# Editing a minibinder against protein SRG1-like isoform X1

The target was protein SRG1-like isoform X1, from Mesangiospermae.

Target sequence: MAEKNKYGQEPGDVEGYGQAFVKSEEQKLDWADMLYMITQPEDLRKPHLFPKLPLPLRESLQEYSIELKSLALKILNLIAKALGMKHEEIEVLLEEGLQSMRLTYHPPCPQPELVTGLCHHSDPVSLTILLQINDVQCLQIKENEAWVPVLPLPNAFIVNVGDILEIITNGAYKSVEHRAIVNSQKERLSIATFTFPKLDGDLGPAPSLITPENPAKFSRVLMVDYLKSLYSRELDGKSYIDTMRI

Starting binder: DDDDDLDIEFSSSSLFGVKLTKENKKILELYLNIVTSLAKIIKGNEEIKKYLKEIIKITKERLDNI

The two are predicted to dock like this:
């Protein structure tokens, strides 16, 4: 029912028709049009979303999905090797998991001061890989309690460390709190690809990283319970990952 | 090895860039196909369609220069 729902969408409830909503007059606007969908594994795709996309778009997105998975695995492998994680721990990080994508169009906003990132947060994923071709500045990250812009890099992916990777690395790689802002003169299109580890396992610091001098900083949970809790809440800053801190 | 072929623009513990190079330019070709398809499918919103045509042009220029 529309009257019982905040249009600030629960995490995970926005697959398919996740879009910018005009909230009540007392809330700021989300200024974007978006399509969000699970792309991997194939058996978790919603039948009315990705499988129904017309050709050749569906084929191009399917190949893009495969290539972005390969890129994410290369990045995760480099991180795991840099930390000296054991082979079986690297395999858990790299094994087949969930992938989702969000295609977002941000129109120009005549009054950008009235529209702010209501969904400033860290990503509850392993990695987010963002591609945006034009040079429109649109992303800020939180550093030292201040919002700083991320300068656009032409022909580059922007890679955000997610909460899951912070947990698995026992805080060696910290998730980034970020927000989108709108541009008053230029629109932009972005594709964000989100990766998660295998869904039928547990989530917690890799045991090889735990020593008496570096004790576990996060509790362990089942991945399915992590996602159930995630789907039942609104993202706000790093509040969700903080519930798992020891 | 092949896992070390990434060209990282900058590095931090939280956010970094990974450059598109000749080794991974297929991703930009697929992106071009995606935005080209979107431009053909979208009906009734000429502002988005105009913008997608601009993105197609920029993407082709980037591909030609890789």
């Amino acid at each position: 029912m529309a009257e019982k729902n905040k249009y600030g969408q629960e995490p995970g409830d926005v697959e398919g028709y996740g879009q910018a909503f005009v909230k009540s007059e007392e809330q700021k606007l989300d200024w974007a049009d978006m399509l969000y969908m699970i792309t991997q594994p194939e058996d978790l795709r919603k039948p009315h979303l990705f499988p129904k996309l017309p050709l050749p778009l569906r084929e191009s997105l399917q190949e893009y999905s495969i290539e972005l998975k390969s890129l994410a695995l290369k990045i995760l492998n480099l991180i795991a090797k840099a930390l000296g994680m054991k082979h079986e721990e690297i395999e858990v990080l790299l094994e087949e998991g969930l992938q989702s994508m969000r295609l977002t169009y941000h129109p120009p906003c005549p009054q950008p001061e009235l529209v702010t990132g209501l969904c400033h947060h860290s990503d509850p994923v392993s990695l987010t890989i963002l591609l945006q071709i034009n040079d429109v500045q649109c992303l800020q990250i939180k550093e030292n309690e201040a919002w700083v812009p991320v300068l656009p890099l032409p022909n580059a992916f922007i890679v955000n460390v997610g909460d899951i990777l912070e947990i698995i690395t026992n805080g060696a790689y910290k998730s980034v709190e970020h927000r989108a802002i709108v541009n008053s003169q230029k629109e932009r299109l972005s594709i964000a690809t989100f990766t998660f580890p295998k869904l039928d396992g547990d989530l917690g610091p890799a045991p090889s990283l735990i020593t008496p001098e570096n004790p576990a900083k996060f509790s362990r949970v089942l991945m399915v319970d992590y996602l159930k809790s995630l789907y039942s809440r609104e993202l706000d800053g790093k509040s969700y990952i903080d519930t798992m801190r020891i | 090895d092949d896992d070390d072929d990434l060209d990282i623009e900058f590095s931090s513990s939280s956010l970094f860039g990974v450059k598109l190079t000749k080794e991974n330019k297929k991703i930009l070709e697929l992106y071009l196909n995606i935005v080209t398809s979107l431009a053909k499918i979208i009906k009734g919103n000429e502002e988005i369609k105009k913008y997608l045509k601009e993105i197609i042009k920029i993407t082709k220029e980037r591909l030609d220069n890789i």

All structures and binding effects described here were predicted by computation, and none was measured in a laboratory.

## The pairing strand and its flanking loops

Step 1, D3Y/D5W/L20N/V35M, was predicted to be very harmful, so the starting design remained the current lead. In the loop after the binder's second strand, L20 had rested against target N155 and F157 and made a backbone hydrogen bond to N155. Polar N20 kept none of this, while W5 found no lasting partner. Losing the hydrophobic anchor at position 20 was a likely cause, though the edits were not tested separately.

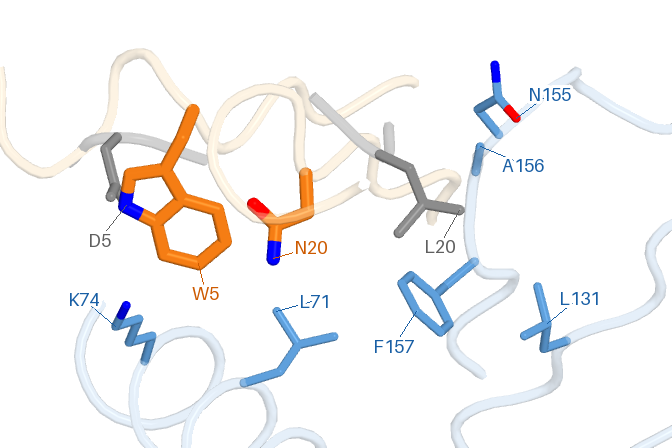
L20N and D5W, with old side chains in gray, new ones in orange and target residues, including K74, N155 and F157, in blue. Each close-up shows one of several predicted models, with close polar atoms joined by dashes; a bond that most other predictions lack is treated as absent in the text.

Step 2, S13P/N33K, left predicted binding about the same and was not kept. Binder loop position 13 only grazed target Y173 before and after, as did position 33, on the first helix, with target S60. Both seemed too peripheral to matter much.

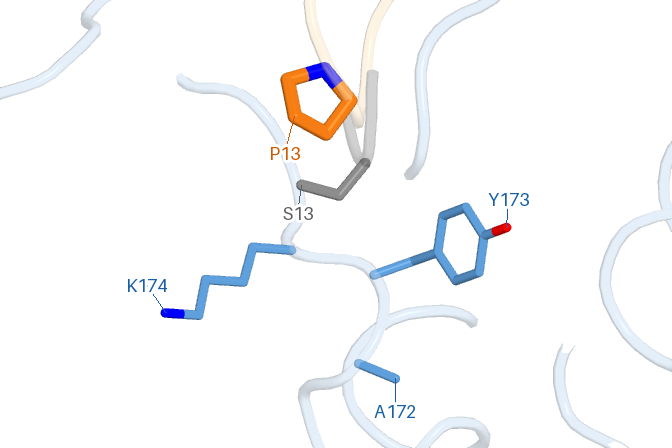
S13P with target A172, Y173 and K174.

Step 3, F16I/L20F, was computed to be favorable and became the current lead. Binder F20 preserved the leucine's contacts and also reached target L131, I133 and A156. On the strand, I16 gave up packing against target I75 and V159 but held the backbone bond to V159. The larger ring at position 20 plausibly filled a hydrophobic patch more completely, although either edit could have contributed.

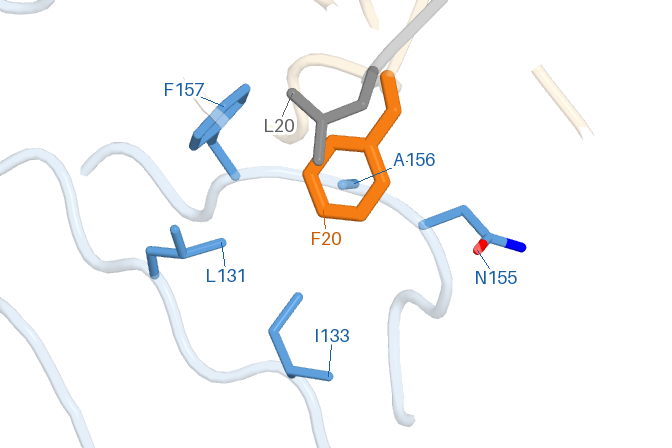
L20F with target L131, I133, N155, A156 and F157.

## The helical face

Step 4, L30S/Y31L/K43D/R62I, gave weaker predicted binding and was dropped. On the binder's first helix, L31 still met target L131 and I133 but fell short of I191, and S30 offered target E63 and Y64 a smaller side chain. On the second helix, I62 lost the arginine's hydrogen bonds and its salt bridge to target D135. Thinner packing along the first helix was one possible explanation.

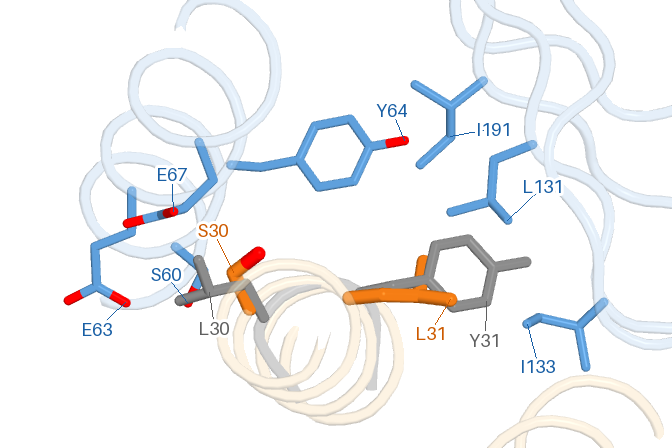
Y31L and L30S with target E63, Y64, L131, I133 and I191.

Step 5, L38I/R62S, was predicted to be harmless but brought no gain, and the current lead stood. Binder I38 lay against target L57 just as leucine had. S62 kept a hydrogen bond to target N155 without the salt bridge to D135, which suggested that the bridge was dispensable.

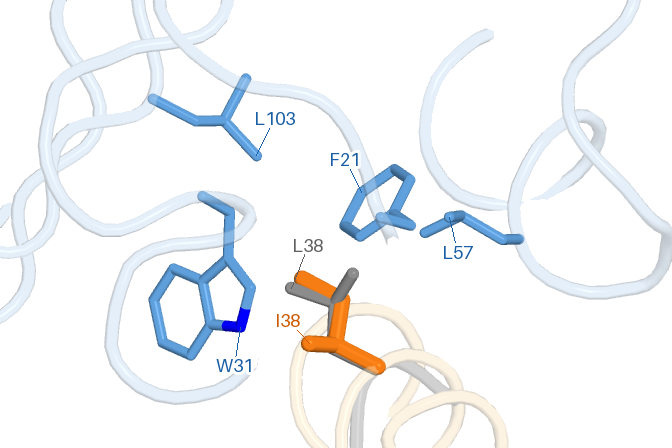
L38I with target F21, W31, L57 and L103.

## The strands and the helix edges

Step 6, L6Y/S14D/E23K/L30K, was computed to be unfavorable and was discarded. At the start of the binder's second strand, S14 had hydrogen-bonded to the backbone of target V161 and K174, and D14 did neither. A carboxylate may have been poorly suited to a site so close to backbone carbonyls. A new salt bridge from binder K30 to target E63 did not rescue the combination.

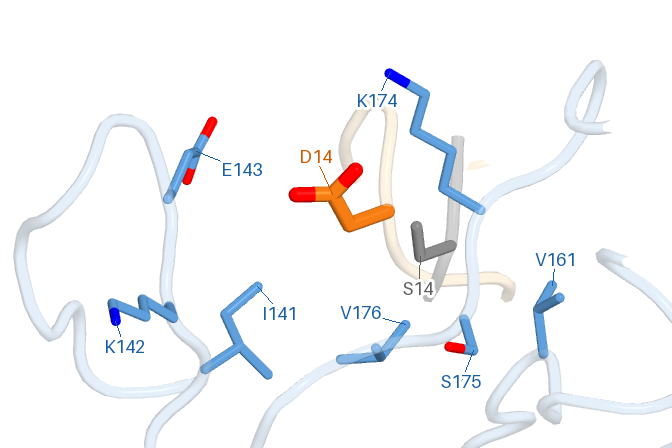
S14D with target E143, V161, K174 and V176.

Step 7, V18A/N24Q/L38Y/E47A, was expected to give a much weaker binder and was rejected. Binder Y38 left target L57 for L35 and L103, perhaps because the ring could not fit where leucine had sat. On the strand, the smaller A18 retained its backbone bond to target F157 but traded I75 for L71. Either change in size could have disturbed the fit.

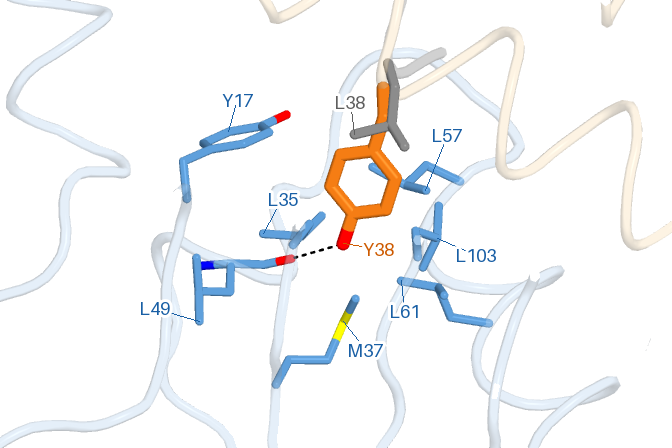
L38Y with target L35, L57 and L103, the old binder overlaid on the new pose.

Step 8, L6Y/I8M/E9L/R62V, was computed to be neutral and was not carried forward. Binder Y6 shifted from target K74 and I75 to L78, which L9 on the first strand also reached. V62 surrendered all the arginine's polar contacts. Unless the new packing compensated, those contacts were worth little, making R62I a less likely cause of the result in step 4.

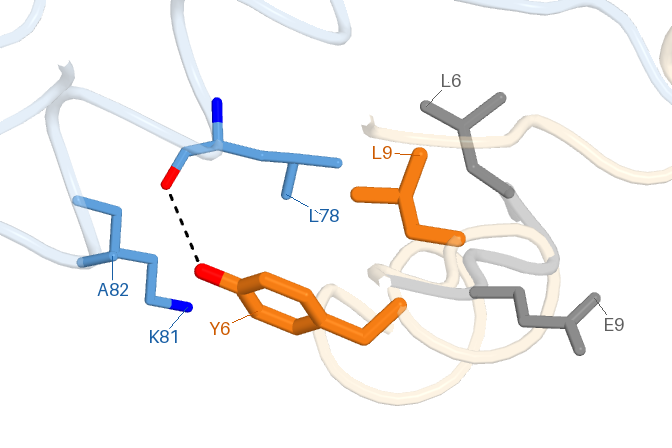
L6Y and E9L with target L78, K81 and A82, the old binder overlaid on the new pose.

Step 9, S14G/G17F/N45D/Y51G, was predicted to be helpful, and all four edits entered the current lead. Where binder G17 had hardly met the target, F17 covered target V150, L153 and I158, a nonpolar surface well suited to an aromatic ring. G14 lost the bond to target K174 but, unlike D14, stayed paired with V161. On the second helix, G51 gave up the tyrosine's broad packing and its hydrogen bonds to target N134 and L189. The new ring may have outweighed these losses, but its share was not isolated.

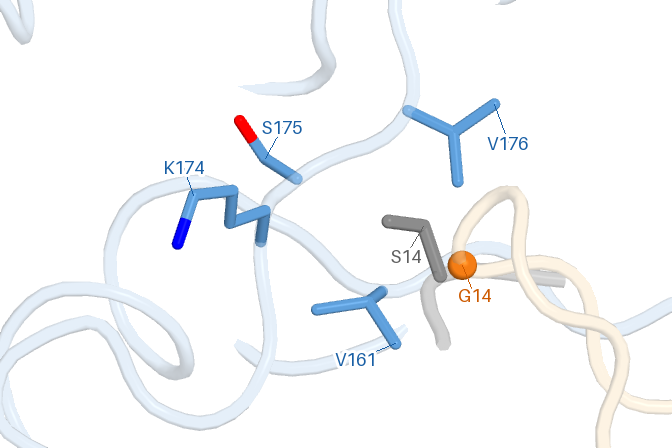
S14G with target V161, K174, S175 and V176.

## The hydrophobic surface around target F157 and I133

Step 10, E9I/I27M/I42Y/T59R, made predicted binding much weaker and was set aside. On the binder's first helix, M27 lost target Y64 and picked up L71. R59 exchanged packing against target I133 for a hydrogen bond to N155, and binder F20 and L28 also came away from I133. Neither I9 nor Y42 engaged the target steadily. Loosening of the central hydrophobic contacts seemed the likeliest reason.

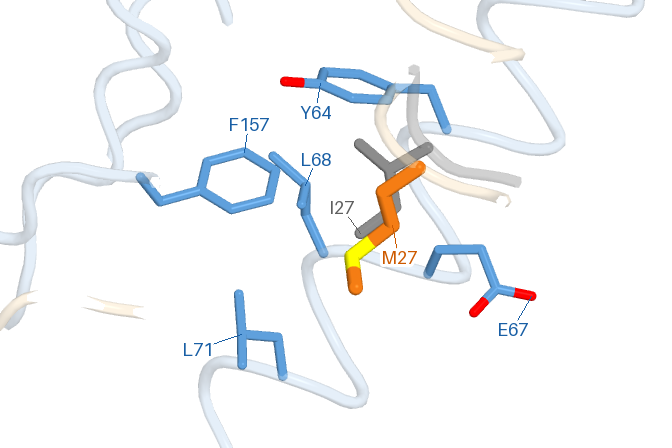
I27M with target Y64, E67, L68, L71 and F157.

Step 11, F20Y/E47K, made no real difference to predicted binding, so the current lead was retained. Binder Y20 reproduced the phenylalanine's contacts, suggesting that the site accepted either ring. Position 47, on the second helix, only skimmed target Y105 with either charge.

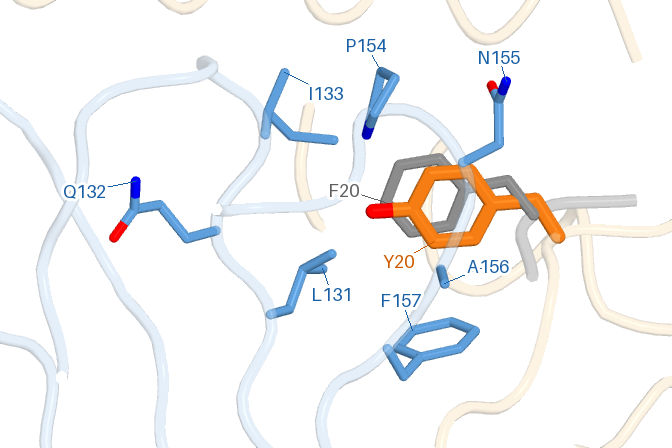
F20Y with target L131, I133, N155, A156 and F157.

Step 12, D2L/Y31F, was predicted to be harmless and was not adopted. Binder F31 sat against target L131, I133, L189 and I191 as tyrosine had, so the hydroxyl appeared unnecessary. In the binder's N-terminal tail, L2 reached target L73 without evident benefit.

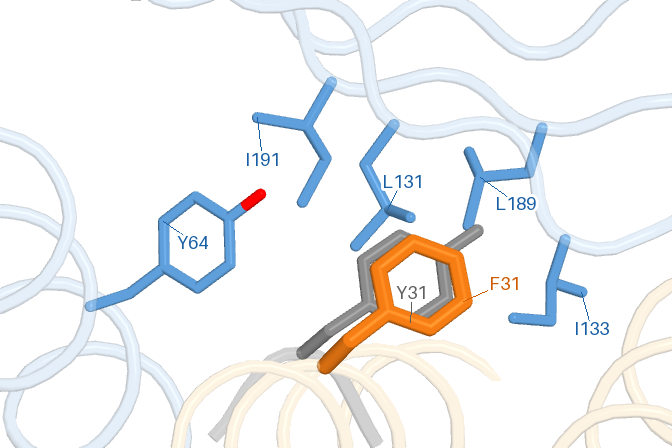
Y31F with target Y64, L131, I133, L189 and I191.

Step 13, K19F/N24T/Y31W/N33D, was computed to be neither favorable nor unfavorable, leaving the current lead in place. Binder W31 held the tyrosine's contacts and added target S190, while F19 met target N155 and A156, and T24 met F157. Meanwhile binder T59 lost target I133, and R62 lost its salt bridge. Position 31 apparently had room for a larger ring, but the added packing yielded no net gain.

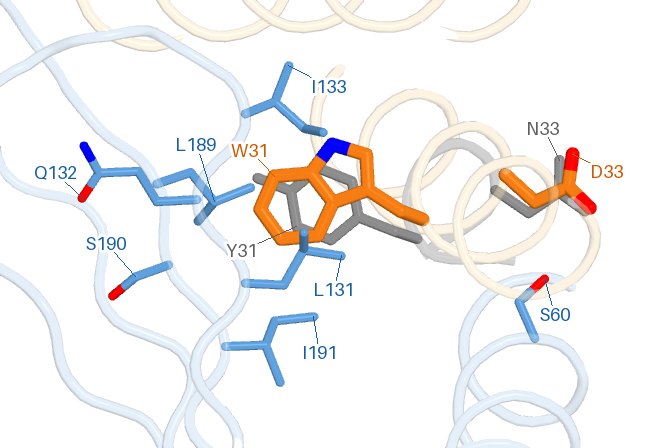
Y31W and N33D with target S60, L131, I133, S190 and I191.

## The rim and neighboring hydrophobic sites

Step 14, S12T/V35A, left predicted binding essentially unchanged and was not kept. Binder loop position 12 and helix position 35 remained at the fringe of target E143 and L189, respectively, with little contact to lose.

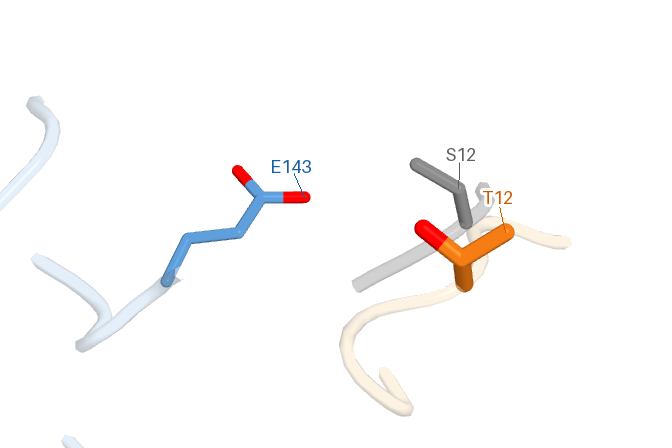
S12T with target E143.

Step 15, L38V/T59I, was expected to bind about as well as the current lead and did not replace it. Binder V38 stayed on target L57 while exchanging F21 for M34 and L103, and I59 touched target I133 as threonine had. Together with steps 5 and 7, this suggested that position 38 accepted modest aliphatic side chains more readily than tyrosine.

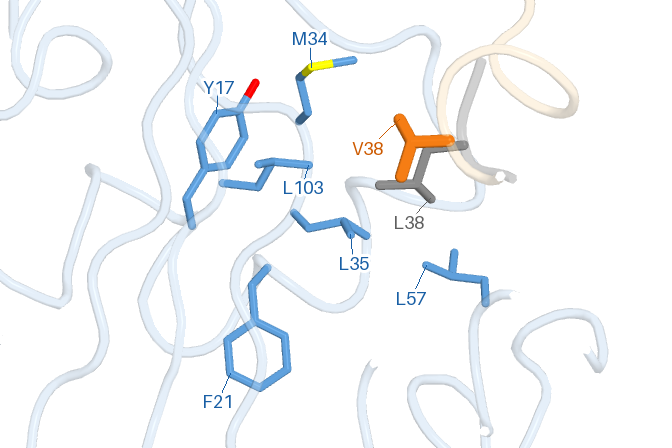
L38V with target F21, M34, L57 and L103.

Step 16, D4W/F17I/Y31W/N33Q, was predicted to be harmful and was dropped. Binder I17 retained target L153 but no longer reached V150 or I158. Q33 gained a hydrogen bond to target S60, and W4 had no stable contact. Since Y31W had been tolerated with the same contacts in step 13, reduced coverage at position 17 was the most plausible cause.

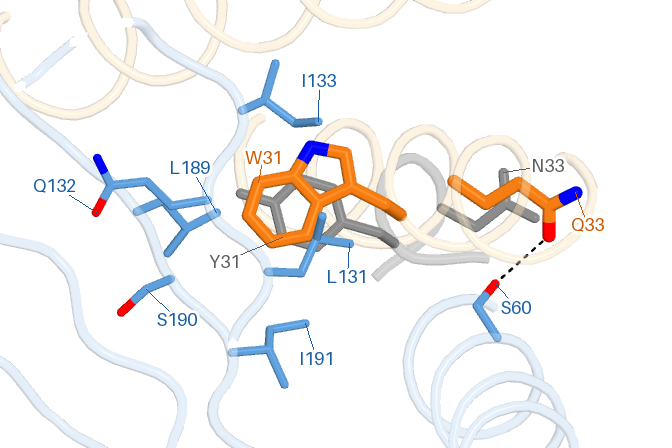
Y31W and N33Q with target S60, L131, I133, L189 and I191.

## The whole interface

The best design came from step 9 and carried S14G/F16I/G17F/L20F/N45D/Y51G. It was expected to be a stronger binder than the starting design, and its interface was modelled with confidence.

Final binder: DDDDDLDIEFSSSGLIFVKFTKENKKILELYLNIVTSLAKIIKGDEEIKKGLKEIIKITKERLDNI

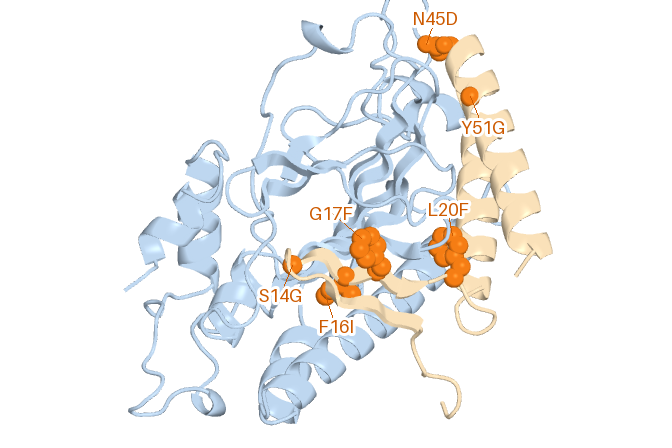
The final complex, with the target in pale blue, the binder in pale orange and side chains that differ from the start as orange spheres.

## What the predictions favored

The predictions favored a binder strand paired through the backbone of positions 14, 16 and 18 with target V161, V159 and F157, supported by aromatic side chains. Phenylalanine at binder position 17 covered target V150, L153 and I158, and phenylalanine or tyrosine at 20 spanned target L131, I133 and F157. Serine or glycine at 14 preserved the pairing, and valine at 18 reached target I75.

On the binder's first helix, the favored face was hydrophobic: I27, L30 and I34 around target Y64, an aromatic ring at 31 reaching target I191, and leucine, isoleucine or valine at 38 against target L57. The polar contacts of binder Y51 and R62 appeared expendable, and edits at peripheral positions 12, 13 and 33 brought no evident gain.

The changes to avoid were inferred from combined edits, so each remained a suspect only. They were aspartate at binder position 14, smaller side chains at 17 or 18, asparagine at 20, methionine at 27, serine or lysine at 30, leucine at 31, tyrosine at 38 and arginine at 59. In these predictions, a new hydrogen bond or salt bridge did not make up for broken strand pairing or loosened central packing.